The surface covered by the binder is a two-faced one: two helices and the loop between them, with the edge of a strand alongside, acidic at one end, basic at the other and oily in between. It belongs to a DUF3870 domain-containing protein from an unclassified Phascolarctobacterium, and the sequence shown may be one domain of it. The binder is an antibody Fv. Structures and binding outcomes alike are computed, read from a model's view of each interface, and none is measured.

Target sequence: MLDATQRSSVIFSAYAKLPSGITAYEVHKVIGVVVEIDMHTGRILQAECTLATKLASDFIAKMLVGYNMNDGLDELNAMIEKHYQASAKKAVLTAVRMLNDKFISHKNGEGIDYYD
Parent sequence, heavy then light chain: VH: EVQLQQSGPELVQPGASVKISCKTSGYDFTSFKVHWVKQSHGKSLEWIGGINPKNGRTSYKQSFKDKATLTVDKSSSTAYMELNSLTSEDSAVYYCATFSGSYWGQGTLVTVSA VL: DILLTQSPAILSVSPGERVSFSCRASQSVSASLHWFQQRINGSPRLLIEYADILASGIPSRFSGSGSGTDFTLTINSVESEDIADYYCQQNFGDPYTFGSGTKLEIK

The two are predicted to dock like this:
């Protein structure tokens, strides 16, 4: 009975290169985006980012939380493009694309066969 | 300029069906889900469901799964909602909307007269 | 389903007063809580998205706050054009839900 409601959440992470010469690059070189996804629903349950400030990281994370990855990336990318007018925007979009690739691969039963 | 233009008001008899259209313009139709919302007179808003125009994937509130059918026509950038087996409890204003960008249609009044 | 409880049902204030609208979720919706205004005979209009982000074209007298289960919409100095119903909405979980609404009346 409890096992029939077994949680199927999985953590995915992705890291994308920042443009050189911006503040976040001088601190981290890359940004990381980490999400926990409920695989039954495709919904992001939690999200964290490694942008240079807590404000920026929390801002991106709150748009990720609740998003359903089964809907594809177009709407998520549009929200990020609308609300995050900063030099790290391209890196965030790249990381999100990489997360989506991992989510799709894992959902198809290919979790250990990510293209290295 | 983004527009969601809905079909006009409907006066129908109990047991009939109605199909409401939502013609969109001014944005990439396939990039945003189209949501449908019911508002009975003097009551709050109730989410009916949504459709992804790119692949036709739908989600419905459980109480509407047997009442509403959502479809899209990509070539005309138009979303549709069909309501079947109408009763007086289906009398309401129905909205189509995108939540990203927050564009709403003008509403379609459906009146089911006994 | 995630229930959104709005209180009070009616707020009646004078022009220029500060007002606050309450929305409480039956379970955490993180920051996925949005506020809409609906004037009489009008379509809903987005005011606040993700709890505290002011929507495009919305006057700065509107603000939002909260996270998890308790959320507040505030109008710093109410104007006559603010006469409307106000709804909170969550899209954290399926199905999406709206609150019961709070009617703002201006004396």
């Amino acid at each position: 009975m409890l096992d029939a409601t077994q949680r199927s959440s999985v953590i995915f992470s992705a890291y994308a290169k920042l443009p050189s010469g911006i503040t976040a690059y001088e601190v981290h070189k890359v940004i990381g985006v980490v999400v926990e996804i409920d695989m039954h629903t495709g919904r992001i349950l939690q999200a964290e980012c490694t942008l240079a400030t807590k404000l920026a990281s929390d801002f991106i994370a709150k748009m990720l939380v609740g998003y359903n990855m089964n809907d594809g990336l177009d709407e998520l990318n549009a929200m990020i493009e609308k609300h995050y007018q900063a030099s790290a925007k391209k890196a965030v979009l790249t990381a999100v694309r990489m997360l989506n690739d991992k989510f799709i691969s894992h959902k198809n039963g290919e979790g250990i066969d990510y293209y290295d | 300029e983004v527009q969601l233009q809905q079909s006009g008001p409907e006066l129908v008899q109990p047991g009939a069906s109605v199909k409401i259209s939502c013609k969109t313009s001014g944005y990439d139709f396939t990039s945003f889900k189209v949501h449908w919302v019911k508002q009975s007179h003097g009551k709050s808003l109730e989410w009916i469901g949504g459709i992804n125009p790119k692949n036709g994937r739908t989600s419905y509130k459980q109480s509407f799964k047997d009442k509403a059918t959502l479809t899209v026509d990509k070539s005309s950038s138009t979303a549709y909602m069909e309501l079947n087996s109408l009763t007086s409890e289906d009398s309401a204003v129905y909205y189509c909307a995108t939540f990203s960008g927050s564009y709403w249609g003008q509403g379609t009044l459906v009146t089911v007269s006994a | 389903d995630i229930l959104l409880t709005q209180s009070p049902a009616i707020l009646s204030v004078s022009p220029g007063e500060r007002v606050s609208f309450s929305c409480r979720a039956s379970q955490s919706v993180s920051a996925s809580l949005h506020w809409f205004q609906q004037r009489i005979n009008g379509s809903p209009r987005l005011l606040i998205e993700y709890a505290d982000i002011l929507a495009s074209g919305i006057p700065s007298r509107f603000s939002g706050s909260g996270s998890g289960t308790d959320f507040t919409l505030t109008i710093n100095s109410v104007e006559s054009e603010d006469i409307a119903d106000y709804y909170c909405q969550q899209n954290f979980g399926d199905p999406y839900t709206f609150g019961s609404g709070t009617k703002l009346e201006i004396k």

Binder residues carry the prefix H: or L: and are numbered sequentially along each chain; residues without a prefix are the target's. In the starting model, the heavy chain faces the acidic end. H:Lys33 (CDR-H1) and H:Arg57 (CDR-H2) form salt bridges with Asp71, H:Lys54 pairs with Asp74, and H:Phe32 lies against Glu75 and Ala78. The light chain takes the basic and oily part. L:Asp52 (CDR-L2) pairs with Lys62 and L:Glu49 with Lys82, while L:Tyr50 and L:Ile53 (CDR-L2) and L:Phe92 (CDR-L3) cover Phe59, Lys62, Met63, Val65 and Met79.

The first mutant is H:R57D/L:Y50R. Honestly, it looks like a large step backward in the predictions, and the parent sequence stands. H:Arg57 had paired with Asp71 and lain on Asn70; L:Tyr50 had covered Lys62, Met63 and Met79. The mutant's pose is too uncertain to read new contacts. A likely reason is charge, since each edit sets a side chain near a target residue of like sign, Asp71 or Lys62.

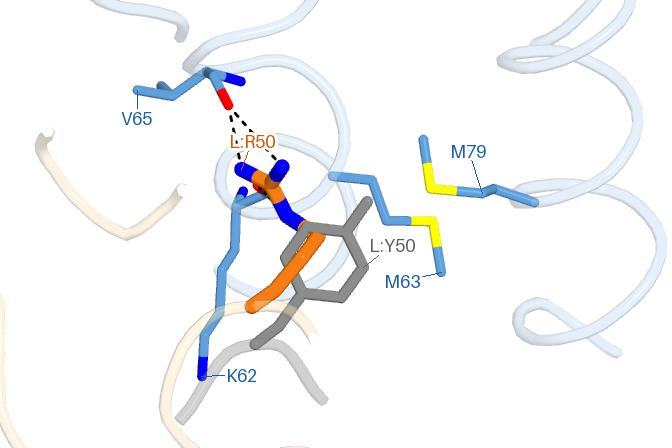
Close-up of L:Y50R near Lys62, Met63, Val65 and Met79, with the old side chain gray, the new one orange and the target blue. The close-ups each come from a single predicted structure, whose polar contacts are dashed; some don't hold up in repeat predictions, and the text doesn't count them.

Relative to the running best, H:S31Q/L:D52R seems to disfavor complex formation with the target strongly, as modelled, and is dropped. H:Ser31 (CDR-H1) had only grazed Asp74 and Glu75, whereas L:Asp52 held a salt bridge with Lys62. No reliable pose shows what replaces them. Arginine at L:52 probably repels Lys62, though the share of each edit is unknown.

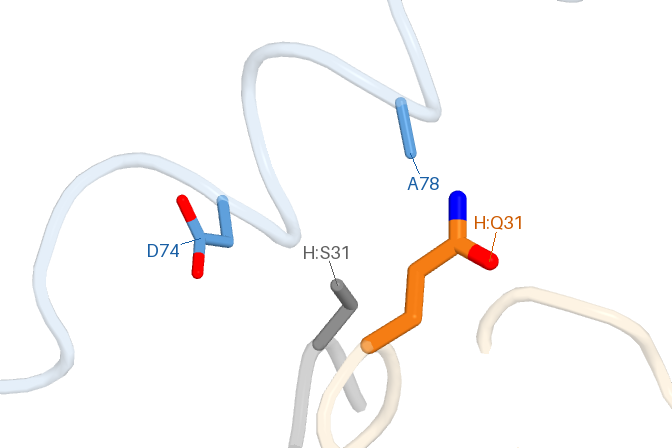
Close-up of H:S31Q, laid onto the earlier design's pose, with target residues Asp74 and Ala78.

If we introduce H:G101W/L:Y50D/L:F92I/L:D94G, what we will see is much looser predicted binding, so the parent sequence is kept. L:Tyr50 and L:Phe92 had supplied aromatic surface to Lys62, Met63, Met79 and Val65; H:Gly101 (CDR-H3) and L:Asp94 (CDR-L3) had made only slight contact, with Lys82 and Arg43. The new pose is unreliable. Aspartate is small and charged, and probably a poor cover for two methionines, but four edits came together.

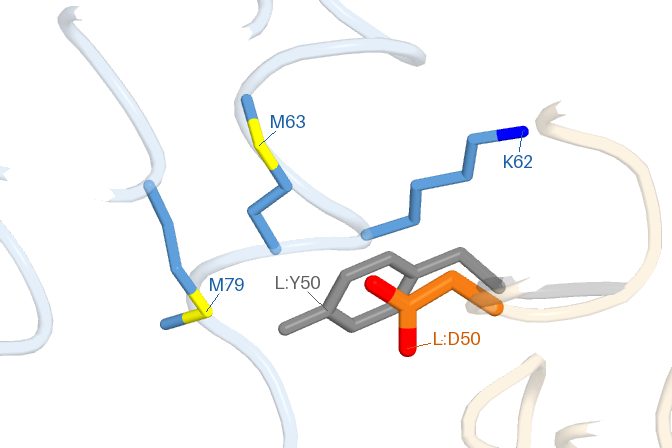
Close-up of L:Y50D, laid onto the earlier design's pose, with target residues Lys62, Met63 and Met79.

Think of L:I53A/L:F92L as a downgrade to predicted binding, and it is not adopted. L:Ile53 had sat against Phe59 and Lys62, and alanine there holds no lasting contact. L:Leu92 still covers Val65. Elsewhere H:Ser31 gains a hydrogen bond to Asp74, while H:Ser100 leaves Glu75 and L:Ser32 loses its bond to the backbone of Val65. The shortened side chain at L:53 is the more visible loss, which suggests, without proving, that it matters more.

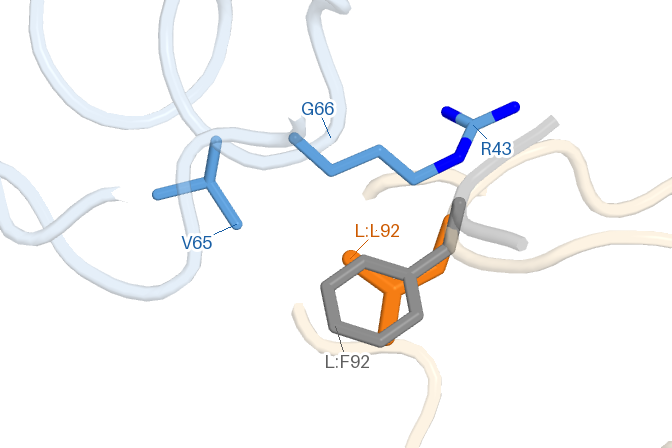
Close-up of L:F92L with target residues Arg43, Val65 and Gly66.

Owing to H:F29I/H:R57K/L:I53L/L:F92Y, the complex is predicted to weaken greatly, and the parent sequence remains. H:Phe29 had no lasting target contact; H:Arg57, L:Ile53 and L:Phe92 had met Asp71 and Asn70, Phe59 and Lys62, and Val65 respectively. The replacements are mostly conservative, and lysine even keeps the positive charge at H:57. With no dependable pose, the contacts cannot say which edit does the harm.

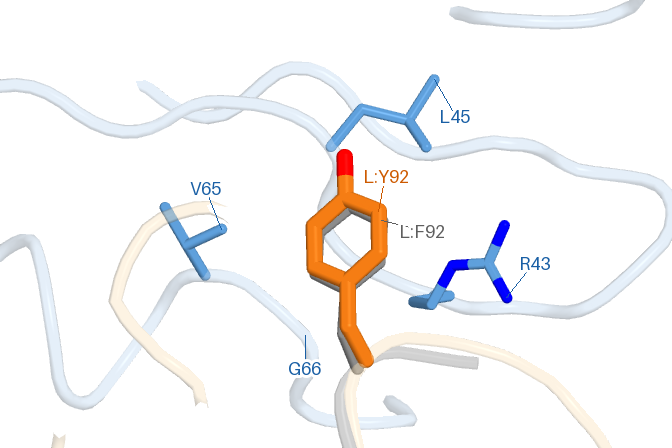
Close-up of L:F92Y, laid onto the earlier design's pose, with target residues Arg43, Leu45, Val65 and Gly66.

Honestly, the L:S30Y/L:Y50F mutant looks like an improvement, as predicted, and both edits pass into the parent sequence. L:Ser30 (CDR-L1) had merely brushed Val65; L:Tyr30 lies across Lys62 and Val65. L:Phe50 keeps everything the tyrosine had: the packing on Lys62, Met63 and Met79, and the hydrogen bond from its own backbone to Lys62. The added aromatic surface at L:30 is a plausible source of the gain, though the two edits are not separated.

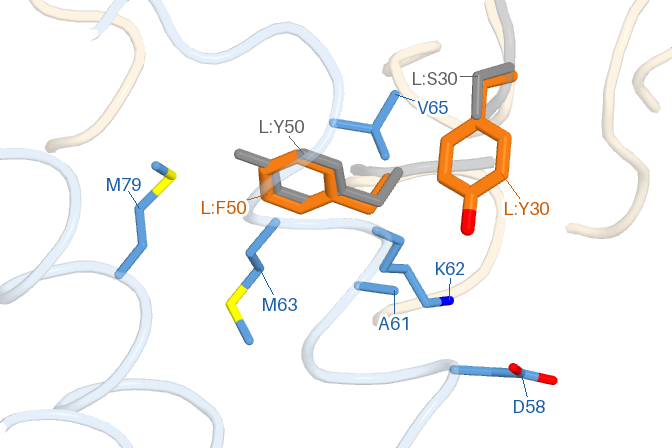
Close-up of L:Y50F and L:S30Y with target residues Asp58, Ala61, Lys62, Met63, Val65 and Met79.

Relative to the running best, H:V34I/H:F99L seems to leave complex formation with the target unaffected, by prediction, and neither edit is carried forward. Neither H:34 (CDR-H1) nor H:99 (CDR-H3) holds a lasting target contact before or after. The only recorded change is remote: the backbone of L:Phe92 loses its hydrogen bond to Arg43. Oily residues are exchanged for oily ones away from the target, which fits the small effect.

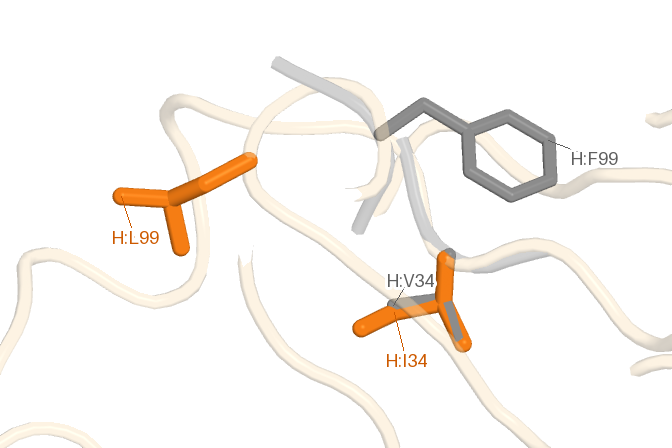
Close-up of H:F99L and H:V34I, the old binder laid onto the new pose, with no target residue near enough to be drawn.

If we introduce H:S31K/H:F32M/L:G93F/L:Y96H, what we will see is looser predicted binding, and the parent sequence is unchanged. H:Lys31 still touches Asp74, without a salt bridge appearing, and H:Met32 still covers Glu75 and Ala78. L:Phe93 gives up a faint contact with Arg43, L:His96 keeps one, and L:Ser32 loses its bond to the backbone of Val65. H:Lys33 even gains contact with Glu75. These shifts do not clearly explain the loss.

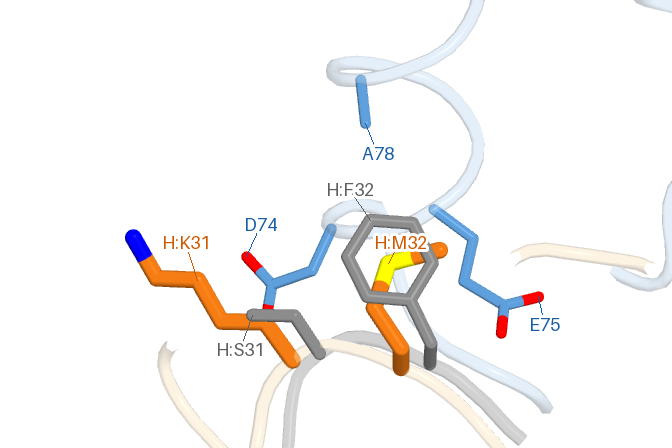
Close-up of H:F32M and H:S31K with target residues Asp74, Glu75 and Ala78.

Think of H:K33A/H:S100K/L:Y30S/L:F50Y as a severe downgrade to predicted binding; it is set aside. The light-chain edits restore the original residues at both positions, giving up the aromatic cover of L:Tyr30 over Lys62 and Val65. H:Lys33 had paired with Asp71, and alanine has no charge with which to do so. H:Ser100 had only grazed Glu75 and Met79. That missing charge probably contributes, but the pose is unreliable and the four effects are mixed.

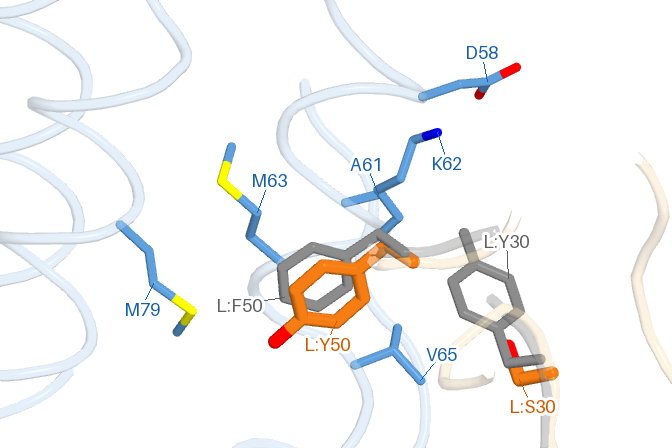
Close-up of L:F50Y and L:Y30S, laid onto the earlier design's pose, with target residues Asp58, Ala61, Lys62, Met63, Val65 and Met79.

Owing to H:R57H/L:D52E/L:I53L/L:Y96W, the complex is expected to weaken, and the parent sequence holds. H:His57 loses the salt bridge with Asp71 and finds no lasting contact. L:Glu52 keeps the pairing with Lys62. L:Leu53 stays on Phe59 but leaves Lys62, L:Trp96 loses a faint touch on Arg43, and the backbone of L:Phe50 lets go of Lys62. The lost charge pair at H:57 is a reasonable suspect, not an isolated cause.

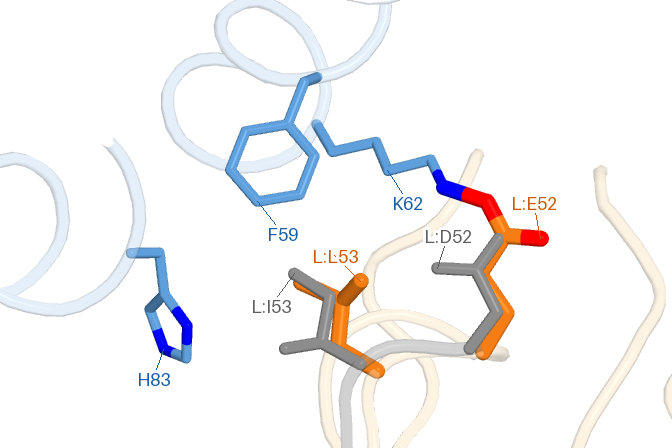
Close-up of L:I53L and L:D52E with target residues Phe59, Lys62 and His83.

Honestly, the L:A31S/L:I53R mutant looks like a large step backward in the model, and it goes no further. L:Ser31 (CDR-L1) stays against Lys62 just as alanine did. L:Arg53 remains on Phe59 but leaves Lys62; L:Glu49 also loses its salt bridge with Lys82, and L:Phe50 its backbone bond to Lys62. Arginine beside a lysine probably brings repulsion, so L:53 is the likelier source of trouble.

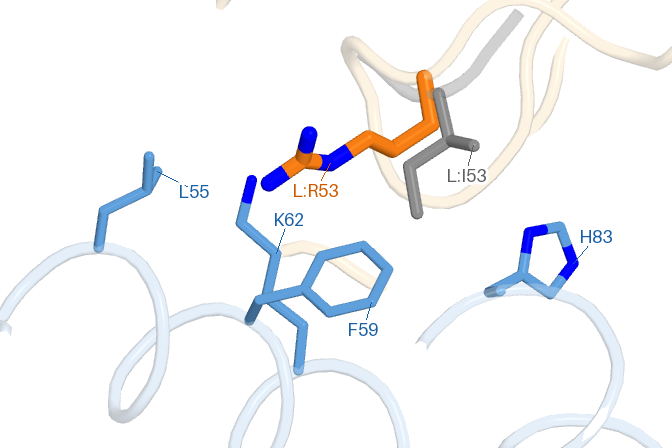
Close-up of L:I53R with target residues Leu55, Phe59, Lys62 and His83.

Relative to the running best, H:N55Y/L:F50L seems to leave complex formation with the target unaffected, as computed, and the parent sequence is retained. H:Tyr55 (CDR-H2) trades a glancing touch on Asn70 for one on Asp71 and Gly72. L:Leu50 still covers Lys62 and Met63 but loses Met79 and the backbone bond to Lys62. Leucine is also oily, which may soften those losses, or the two edits may offset each other.

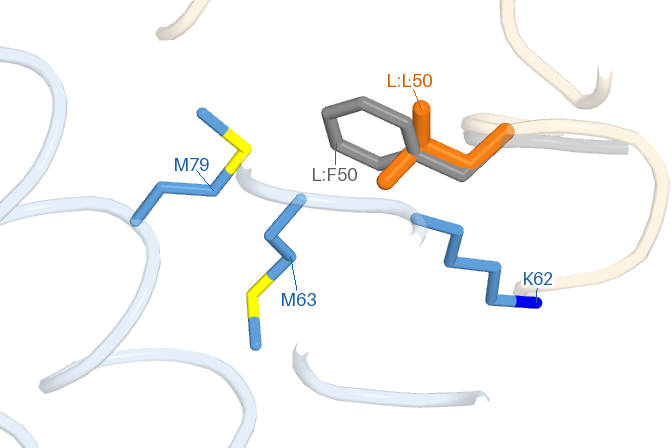
Close-up of L:F50L with target residues Lys62, Met63 and Met79.

If we introduce H:S100L/L:F92L, what we will see is tighter predicted binding, and both edits join the parent sequence. H:Ser100 (CDR-H3) had barely reached Glu75 and Met79; H:Leu100 rests firmly on Met79. L:Leu92 keeps Val65 and the backbone bond to Arg43 while giving up Gly66, and L:Ser32 loses its bond to the backbone of Val65. Oily leucine against methionine probably helps, though the pair is untested apart. L:F92L also appeared in the weaker mutant with L:I53A, so its effect alone stays open.

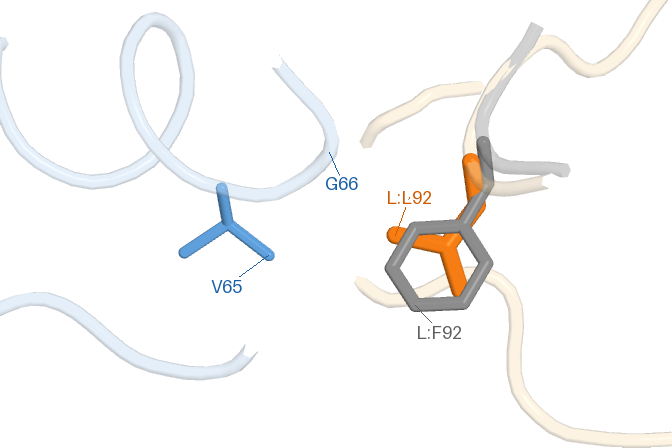
Close-up of L:F92L with target residues Val65 and Gly66.

Think of L:S32N/L:F50M as a downgrade to predicted binding, and it is left out. L:Asn32 (CDR-L1) gains a side-chain hydrogen bond to the backbone of Val65. L:Met50, however, leaves Met63 and drops the backbone bond to Lys62. Farther off, H:Ser31 loses its bond to Asp74, H:Arg57 its contact with Asn70, and L:Tyr30 its contact with Lys62. The new bond apparently does not repay this broader loss of contact.

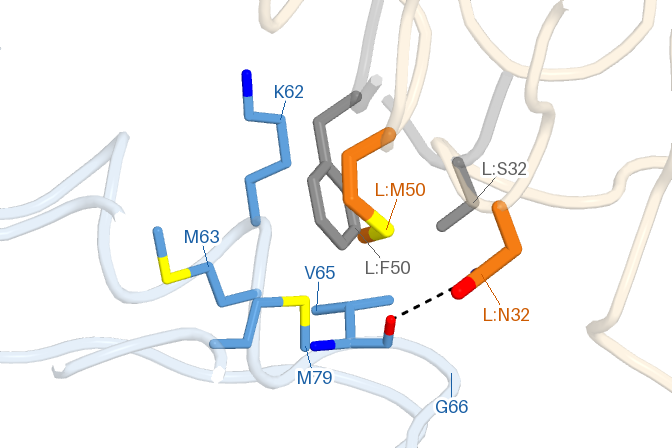
Close-up of L:F50M and L:S32N with target residues Lys62, Met63, Val65, Gly66 and Met79.

Owing to H:D28N/H:T58I/H:F99L/L:A55E, the complex is predicted to strengthen, and all four edits enter the parent sequence. The three heavy-chain positions hold no lasting target contact before or after. L:Ala55 (CDR-L2) had none either, but L:Glu55 forms a salt bridge with Lys82, and H:Leu100 now also reaches Glu75. Opposite charges at L:55 and Lys82 offer the clearest explanation, although a share from the heavy-chain edits cannot be excluded.

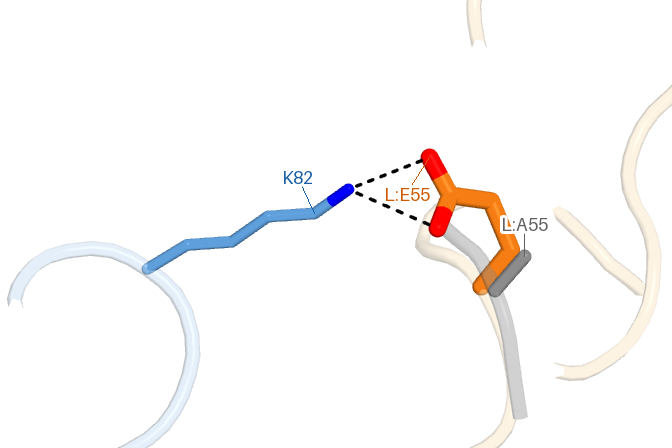
Close-up of L:A55E with target residue Lys82.

Honestly, the H:R57Y/L:Y96G mutant looks like a step backward, by prediction, so the parent sequence is kept. H:Arg57 had paired with Asp71 and lain on Asn70; H:Tyr57 only skims Asn68 and Asp71. L:Gly96 (CDR-L3) gives up a slight touch on Arg43, while the backbone of L:Asn91 gains a hydrogen bond to that residue. Uncharged tyrosine cannot replace the salt bridge, which probably accounts for part of the loss.

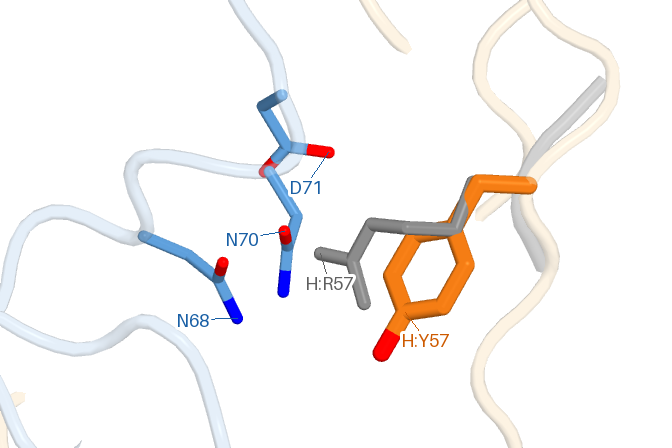
Close-up of H:R57Y with target residues Asn68, Asn70 and Asp71.

Relative to the running best, H:R57H/L:D52W/L:I53L/L:E55P seems to disfavor complex formation with the target strongly, as modelled, and the parent sequence stands. H:His57 barely meets Asp71. L:Trp52 covers Phe59 and Lys62 but cannot form the salt bridge that aspartate had, L:Leu53 keeps Phe59 and His83 but not Lys62, and L:Pro55 loses Lys82. The backbone bond from L:Phe50 to Lys62 goes too. Three lost charge pairs probably weigh heavily, in proportions that remain unknown.

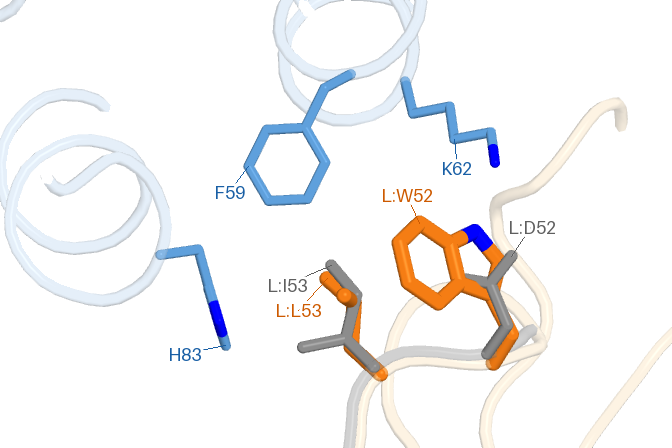
Close-up of L:I53L and L:D52W with target residues Phe59, Lys62 and His83.

The best design overall is therefore the parent sequence carrying H:D28N, H:T58I, H:F99L, H:S100L, L:S30Y, L:Y50F, L:A55E and L:F92L. It is predicted to bind far better than the starting design, with a confidently modelled interface.

Best design, heavy then light chain: VH: EVQLQQSGPELVQPGASVKISCKTSGYNFTSFKVHWVKQSHGKSLEWIGGINPKNGRISYKQSFKDKATLTVDKSSSTAYMELNSLTSEDSAVYYCATLLGSYWGQGTLVTVSA VL: DILLTQSPAILSVSPGERVSFSCRASQSVYASLHWFQQRINGSPRLLIEFADILESGIPSRFSGSGSGTDFTLTINSVESEDIADYYCQQNLGDPYTFGSGTKLEIK

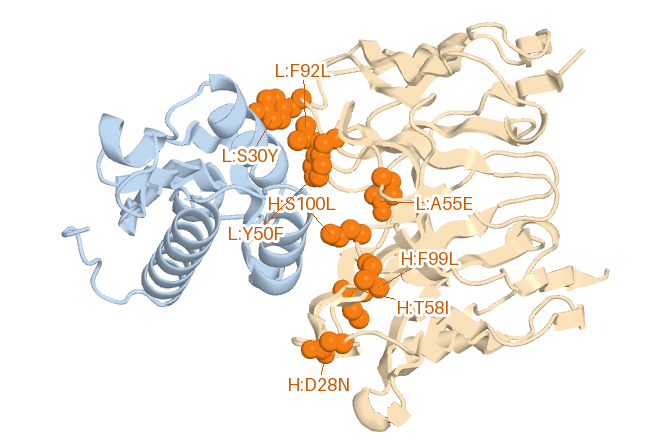
The whole final complex, target pale blue and binder pale orange, with the side chains that differ from the start as orange spheres.

What this target wants from a binder, so far as the predictions show, is charge matched at both ends and oily cover between them. Against Asp71, Asp74 and Glu75, they favor positive side chains: H:Lys33, H:Lys54 and H:Arg57. At H:57, aspartate, lysine, histidine and tyrosine all appear only in weaker mutants, always with other edits; lysine's presence there warns that charge alone may not suffice. H:Lys54 is never varied, so its case rests on contacts.

Against Lys62 and Lys82, the predictions favor negative side chains: L:Asp52, L:Glu49 and L:Glu55. Glutamate at L:52 keeps the salt bridge yet sits in a weaker mutant, so aspartate is the safer choice.

Between the charges, oily or aromatic side chains suit best. L:Phe50 serves Met63 and Met79, with leucine a possible substitute and methionine less promising. L:Ile53 fits Phe59 and Lys62; alanine, leucine and arginine there all accompany losses. L:Tyr30 covers Lys62 and Val65, H:Leu100 covers Met79, and L:92 accepts phenylalanine or leucine at Val65. The side-chain bond from L:32 to the backbone of Val65 seems dispensable, since a gain occurs without it and a loss occurs with it.

The things to avoid are like charges facing each other, such as arginine near Lys62 or aspartate near Asp71, and edits that strip away salt bridges. Most edits were tested in company, so these remain preferences of the predictions, not isolated effects.